Here is our target, a MIP18 family-like domain-containing protein: MKTTEEKIREALKKVIDPELGVSIVDLGLIYDVRYEAGEAEIEMTLTSPGCPLAPVIDKKVREAMEEVPEVKNVTVDLVWDPPWSKEAMSEELRAELGID

And here is our starting design, a 73-residue minibinder built around two helices: QKSRRSIRRALRRLRRFLKNFRKSLRYVYEYAKNKSSKEAAEAFENFFAYQFYRFKENLGALKEAIKKEEEAQ

This is the structural model for those sequences.
Amino acid sequence: MKTTEEKIREALKKVIDPELGVSIVDLGLIYDVRYEAGEAEIEMTLTSPGCPLAPVIDKKVREAMEEVPEVKNVTVDLVWDPPWSKEAMSEELRAELGID
Amino acid sequence: QKSRRSIRRALRRLRRFLKNFRKSLRYVYEYAKNKSSKEAAEAFENFFAYQFYRFKENLGALKEAIKKEEEAQ
């Protein structure tokens, strides 16, 4: 039986960064997932500070959480500490994207 | 009580948001230092615009929790 946190993380795998065309999970953008009493808190980053796609990603994450019935409310906390770097991706993925 | 638990939960969320905001601001400044003036302005604008939206959301949750406690009295 999957925990609610596990269900949340699986739903997040479906959220695609529209700039790179890769799941936000595979990009290493998810820093923490916390769940308590219907409240999901998702701490994550984007590939650069001040990325204009923050509202789009926020919306996509909230939509993905609709697949998890235990989640009644969602908080998305975008942070840049620690900063994201391409090393958060596998070497295979970086080669595939041409950014190794 | 339940209403006080709701206020404590909302405060915990707000404190966590503010801690993460403070940490992230430090990094955004370091990022922007080596950018053109236009690129730096865009980075700060996008960062602050989203963070202010999130701050208002967290503050709204706190205000709602306080309102519910006042209604219970």

The site to watch on the target includes a loop running from L46 to P52, a helical stretch carrying A54, P55, D58 and R62, and a strand from T75 to L78 that leads into a loop with W80, D81 and P83. Every effect on binding you'll hear about is estimated from modeled structures, and none has been tested experimentally.

Each trial alters the best design so far, which I'll call the incumbent. At the outset, the binder has no dependable placement on the target.

## Trial 1: position 57

I'd call E57H a predicted loser for binding. It replaces an acid on the binder's second helix with a mostly neutral ring. Neither version settles onto the target, so I have no contacts to explain the drop.

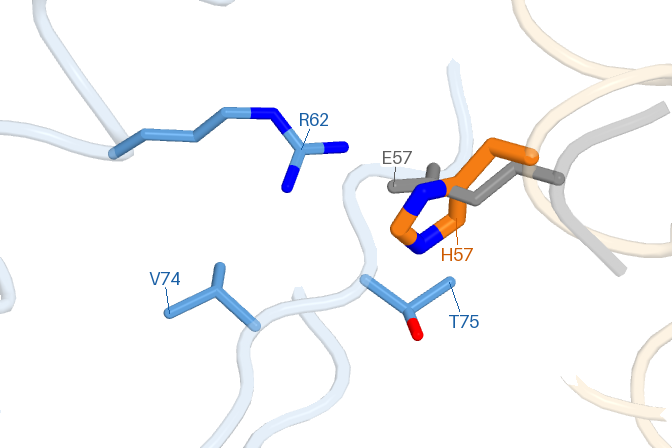
E57H near target R62, V74 and T75, with the old side chain in gray, the new one in orange and target residues in blue. Throughout, dashed lines are the polar contacts of just the one model drawn; a bond that most other predictions lack is treated as absent in the text.

## Trial 2: positions 24, 27, 53 and 57

Looking at S24L/Y27F/Y53N/E57R, the computed verdict is unfavorable. The first helix becomes greasier, while the second loses an aromatic ring and has a charge reversed. With the placement still uncertain, we can't single out a culprit.

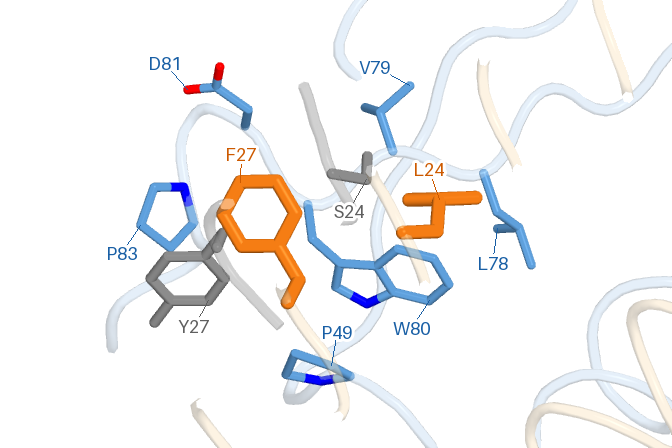
Y27F and S24L near target P49, L78, W80 and D81.

## Trial 3: position 53

For Y53R, the predicted consequence for complex formation is essentially no difference. Trading a ring for a positive charge on the second helix leaves the binder without a clear position, and the starting design stays.

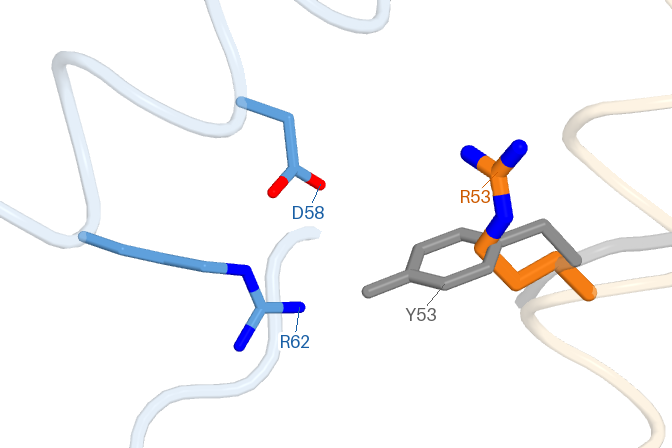
Y53R beside target D58 and R62.

## Trial 4: position 47

Introduced into this binder, F47K is a predicted setback. Lysine puts a charge where the second helix had a hydrophobic ring. That may remove useful nonpolar surface, but neither model is reliable enough to show it.

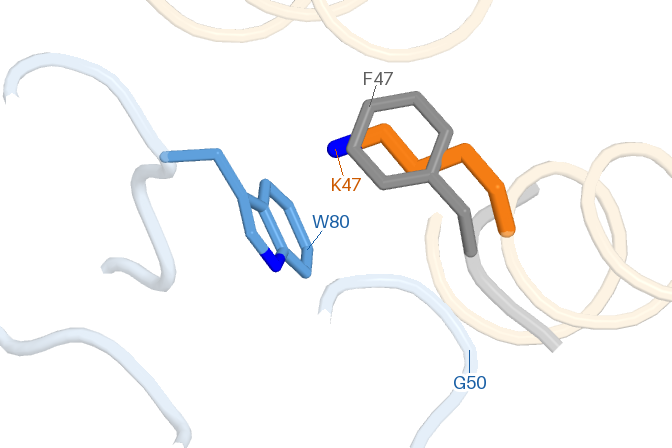
F47K near target G50 and W80.

## Trial 5: position 50

The modeled interaction of the Y50F variant keeps roughly the incumbent's strength, so we don't adopt it. This second-helix change removes only a hydroxyl. Because neither design docks convincingly, we learn little about that group's value in a formed interface.

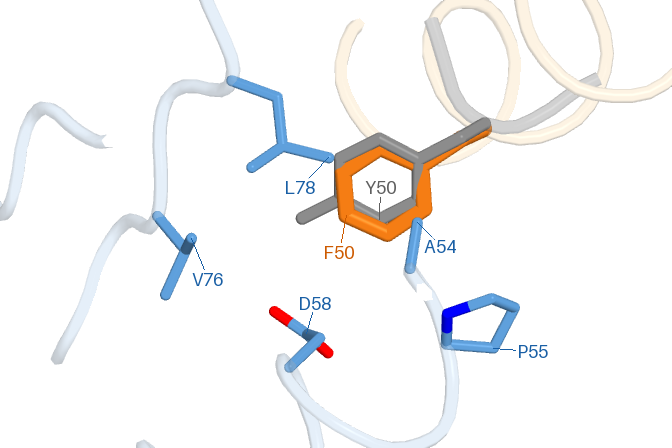
Y50F with target A54, P55, D58 and L78.

## Trial 6: position 24

Put simply, S24G is predicted to make this binder stick far more tightly, and it becomes the incumbent. We now have a credible complex, in which this first-helix glycine just grazes the target's W80.

So slight a contact hardly explains the gain. My inference is that removing serine's polar side chain lets the helix settle close to the tryptophan ring. Around it, binder Y27 rests against target P49, W80 and P83, while binder Y50 lies across target A54, P55 and L78 and hydrogen-bonds to D58.

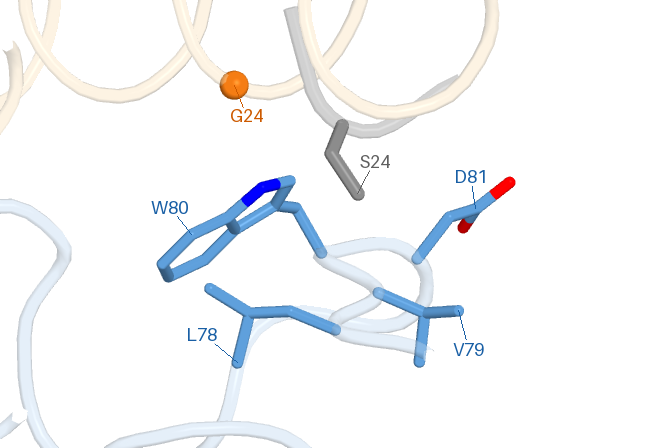
S24G beside target L78, V79, W80 and D81.

## Trial 7: positions 23, 43, 50 and 51

I'd call K23R/A43G/Y50F/Q51F a heavy loser for predicted binding. The binder no longer holds a definite position. In the incumbent, K23 forms a salt bridge with target D81, A43 brushes target G50, and Q51 lightly meets target L78 and W80.

Phenylalanine at 50 cannot make tyrosine's hydrogen bond to target D58, and glycine at 43 may loosen the second helix. Either could hurt, but this trial doesn't separate them from the other changes.

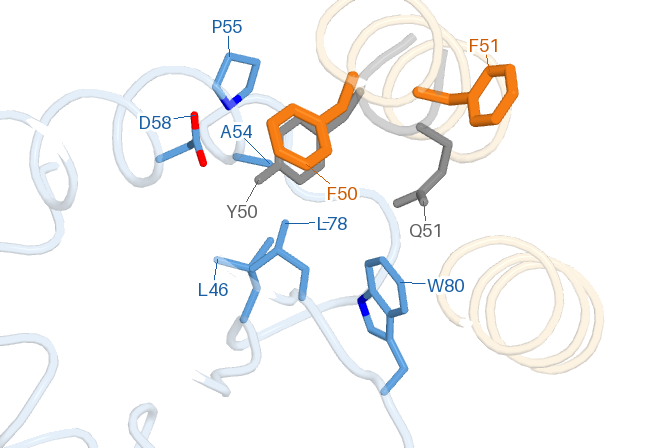
Y50F and Q51F with target L46, P55, D58, L78 and W80.

## Trial 8: positions 23, 27, 28 and 43

Looking at K23R/Y27L/V28L/A43E, the computed verdict is favorable, and we carry all four changes forward. On the first helix, L27 keeps tyrosine's contacts with target P49, W80 and P83, and L28 meets P49 as valine did. On the second, E43 lies more fully against target G50 than alanine could.

There are costs. R23 only skims target W80 and D81, where lysine had a salt bridge, and binder R16 loses its bridge to target E41 and its contact with D77. Leucine may suit this ring-rich surface, and it favors a helix more than valine does, but no single change can claim the gain.

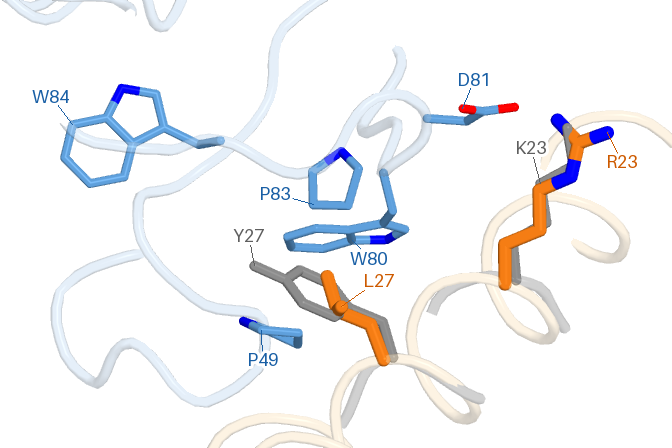
Y27L and K23R with target P49, W80, D81 and P83.

## Trial 9: position 24

For G24A, the predicted consequence is no real difference, so glycine stays. Glycine only skirts target P49 and W80, whereas alanine's methyl sits against W80. Binder N20 also gains contact with target L78, including a hydrogen bond to its backbone.

These additions bring no clear benefit. Taken with the serine result, they suggest that this position wants something small and nonpolar.

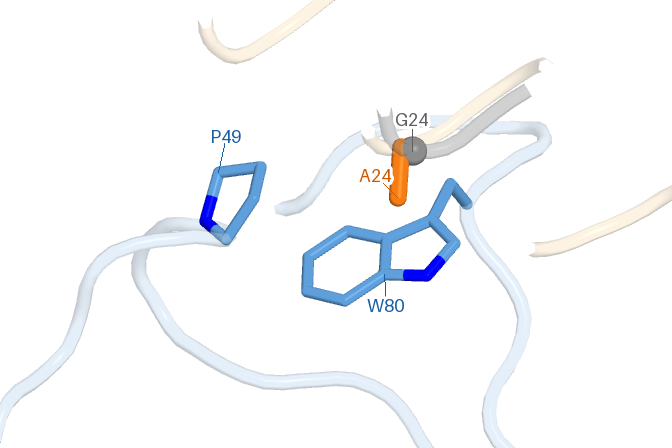
G24A next to target P49 and W80.

## Trial 10: position 54

Introduced into this binder, R54L is a predicted improvement, and it joins the incumbent. On the second helix, arginine hydrogen-bonds to the backbone of target V76 and leans on L78. Leucine gives up the bond and keeps the contact with L78.

Now look at the neighbors. Binder Y50 reaches target L46, and binder Y53 settles against target D58 and hydrogen-bonds to it. A compact hydrophobic side chain probably suits L78 better and lets this part of the helix sit closer.

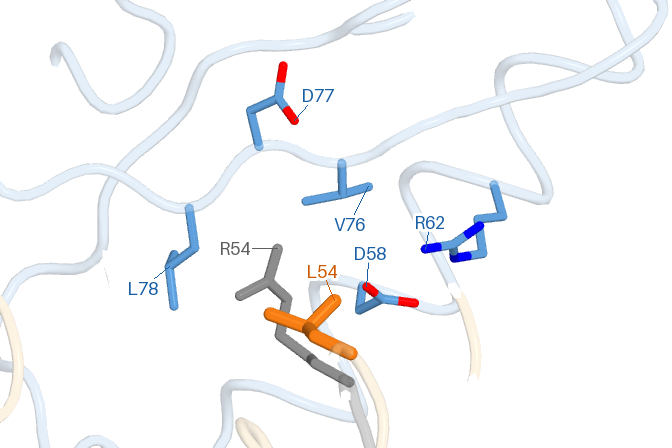
R54L with target D58, R62, V76 and L78.

## Trial 11: positions 13, 47, 53 and 57

The modeled interaction of the R13Q/F47R/Y53V/E57M variant loses a great deal of strength against the incumbent, and its placement becomes unreliable.

All four original residues touch the target. R13 hydrogen-bonds to target T75, F47 rests on P49, Y53 hydrogen-bonds to D58 and R62, and E57 forms a salt bridge with R62. Valine and methionine cannot supply those polar partners, and arginine brings a charge to a nonpolar proline. The damage may well be shared.

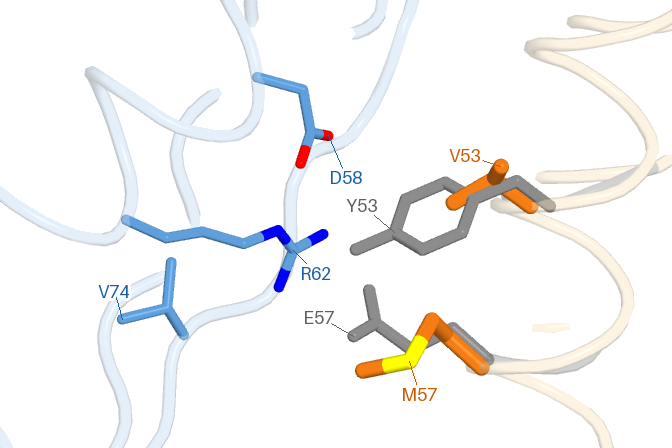
Y53V and E57M, overlaid on the earlier design's pose, near target D58, R62 and V74.

## Trial 12: position 43

Put simply, E43R is expected to leave the binder sticking much as before. Arginine keeps glutamate's contact with target G50 and adds hydrogen bonds to S48 and the backbone of P49. Meanwhile, binder F47 loses touch with target P49, and binder Y50 with target L46. The gains and losses may cancel, and we keep glutamate.

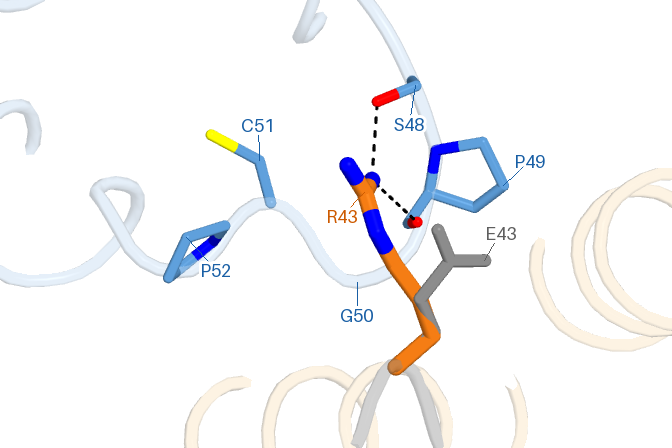
E43R along the target loop from S48 to P52.

## Trial 13: position 13

I'd call R13Y neutral for predicted binding, so arginine stays. On the first helix, it touches and hydrogen-bonds to target T75, while tyrosine finds no lasting partner.

Other contacts shuffle: binder R9, for example, gains a salt bridge with target E39, binder R16 moves away from the like-charged target R34, and binder Y53 loses its hydrogen bond to target R62. The link to T75 looks dispensable, perhaps because the rest of the interface adjusts.

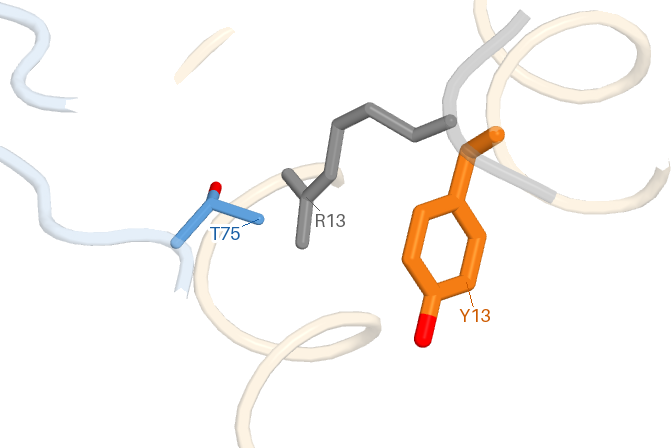
R13Y near target T75.

## Trial 14: position 43

Looking at E43M, the computed verdict is neutral, and the incumbent stands. Methionine lies against target G50 just as glutamate does. Since negative, positive and uncharged side chains fare alike here, I infer that reaching the loop matters more than charge.

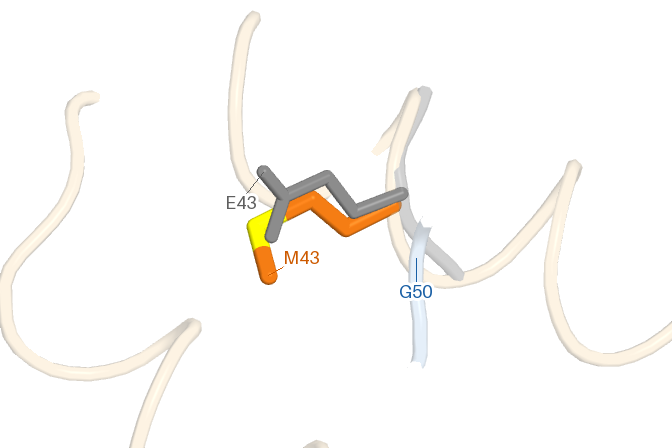
E43M beside target G50.

## Trial 15: position 37

For S37G, the prediction is again little difference, and we keep serine. Neither residue maintains contact with the target from this spot on the second helix. Binder R23 loses some contact with target D81, at no evident cost.

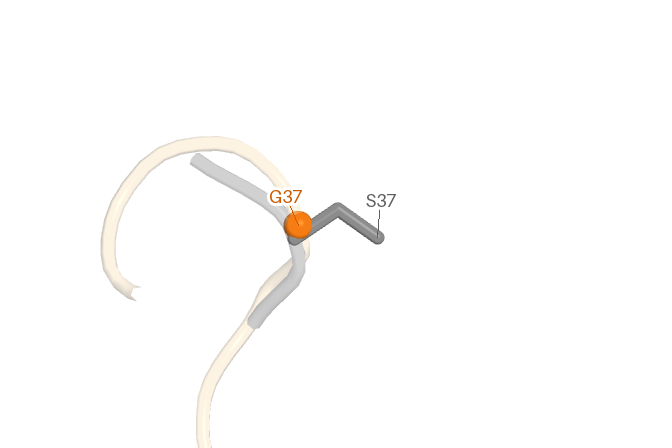
S37G, with no target residue close enough to draw.

## Trial 16: positions 43, 50, 51 and 54

Introduced into this binder, E43D/Y50S/Q51Y/L54M is a large predicted setback. D43 still meets target G50. Y51 turns glutamine's glancing contacts into close ones and hydrogen bonds with target L78 and W80, and M54 extends beyond L78 to target D58 and V76.

But serine at 50 touches only target P55, giving up tyrosine's contacts with L46, A54 and L78 and its hydrogen bond to D58. Binder Y53 also loses its bond to D58, and binder N46 its close fit against target G50. I suspect the missing ring most, although Y50S is never tried alone.

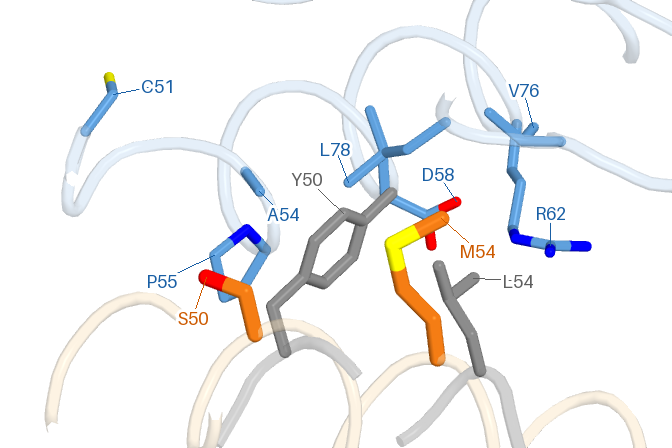
Y50S and L54M with target A54, P55, D58, V76 and L78.

## What this target wants

Our best design carries K23R/S24G/Y27L/V28L/A43E/R54L and is predicted to bind far better than the start, with a confidently modeled interface: QKSRRSIRRALRRLRRFLKNFRRGLRLLYEYAKNKSSKEAAEEFENFFAYQFYLFKENLGALKEAIKKEEEAQ

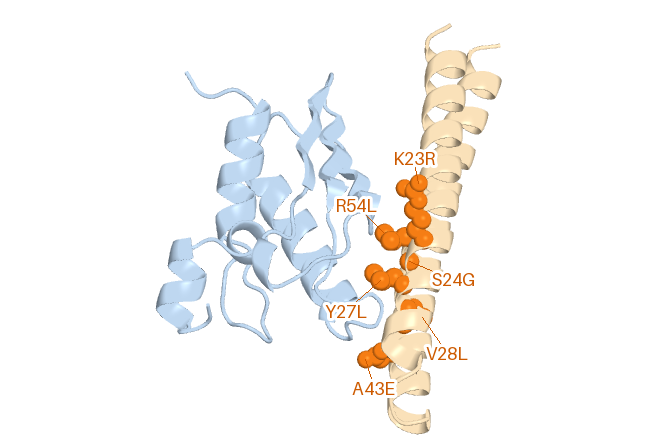
The final complex, with the target in pale blue, the binder in pale orange and side chains that differ from the start as orange spheres.

On the binder's first helix, the predictions favor glycine or alanine at 24, beside target W80. Next to it, leucines at 27 and 28, together with Y31, cover target P49, and L27 also reaches W80 and P83.

On the second helix, they favor a compact hydrophobic residue at 54 against target L78. The best design also keeps F47 against target P49, and Y50 spanning the nonpolar patch while bonding to target D58, though the support for Y50 comes from contacts and combined changes.

Polar partners line the edges. Binder Y53 engages target D58 and R62, and binder E57 pairs with R62. In the final model, binder R9 and R16 pair with target E41, R16 also with D77, and R23 with D81. Positions 13, 37 and 43 tolerate the single changes tried.

The predictions argue against serine at 24, arginine at 54, a positive charge at 47, and combinations that strip away Y50 or the partners of D58 and R62. And when a change adds a hydrogen bond, check what happens to the nonpolar contacts around it before expecting a gain.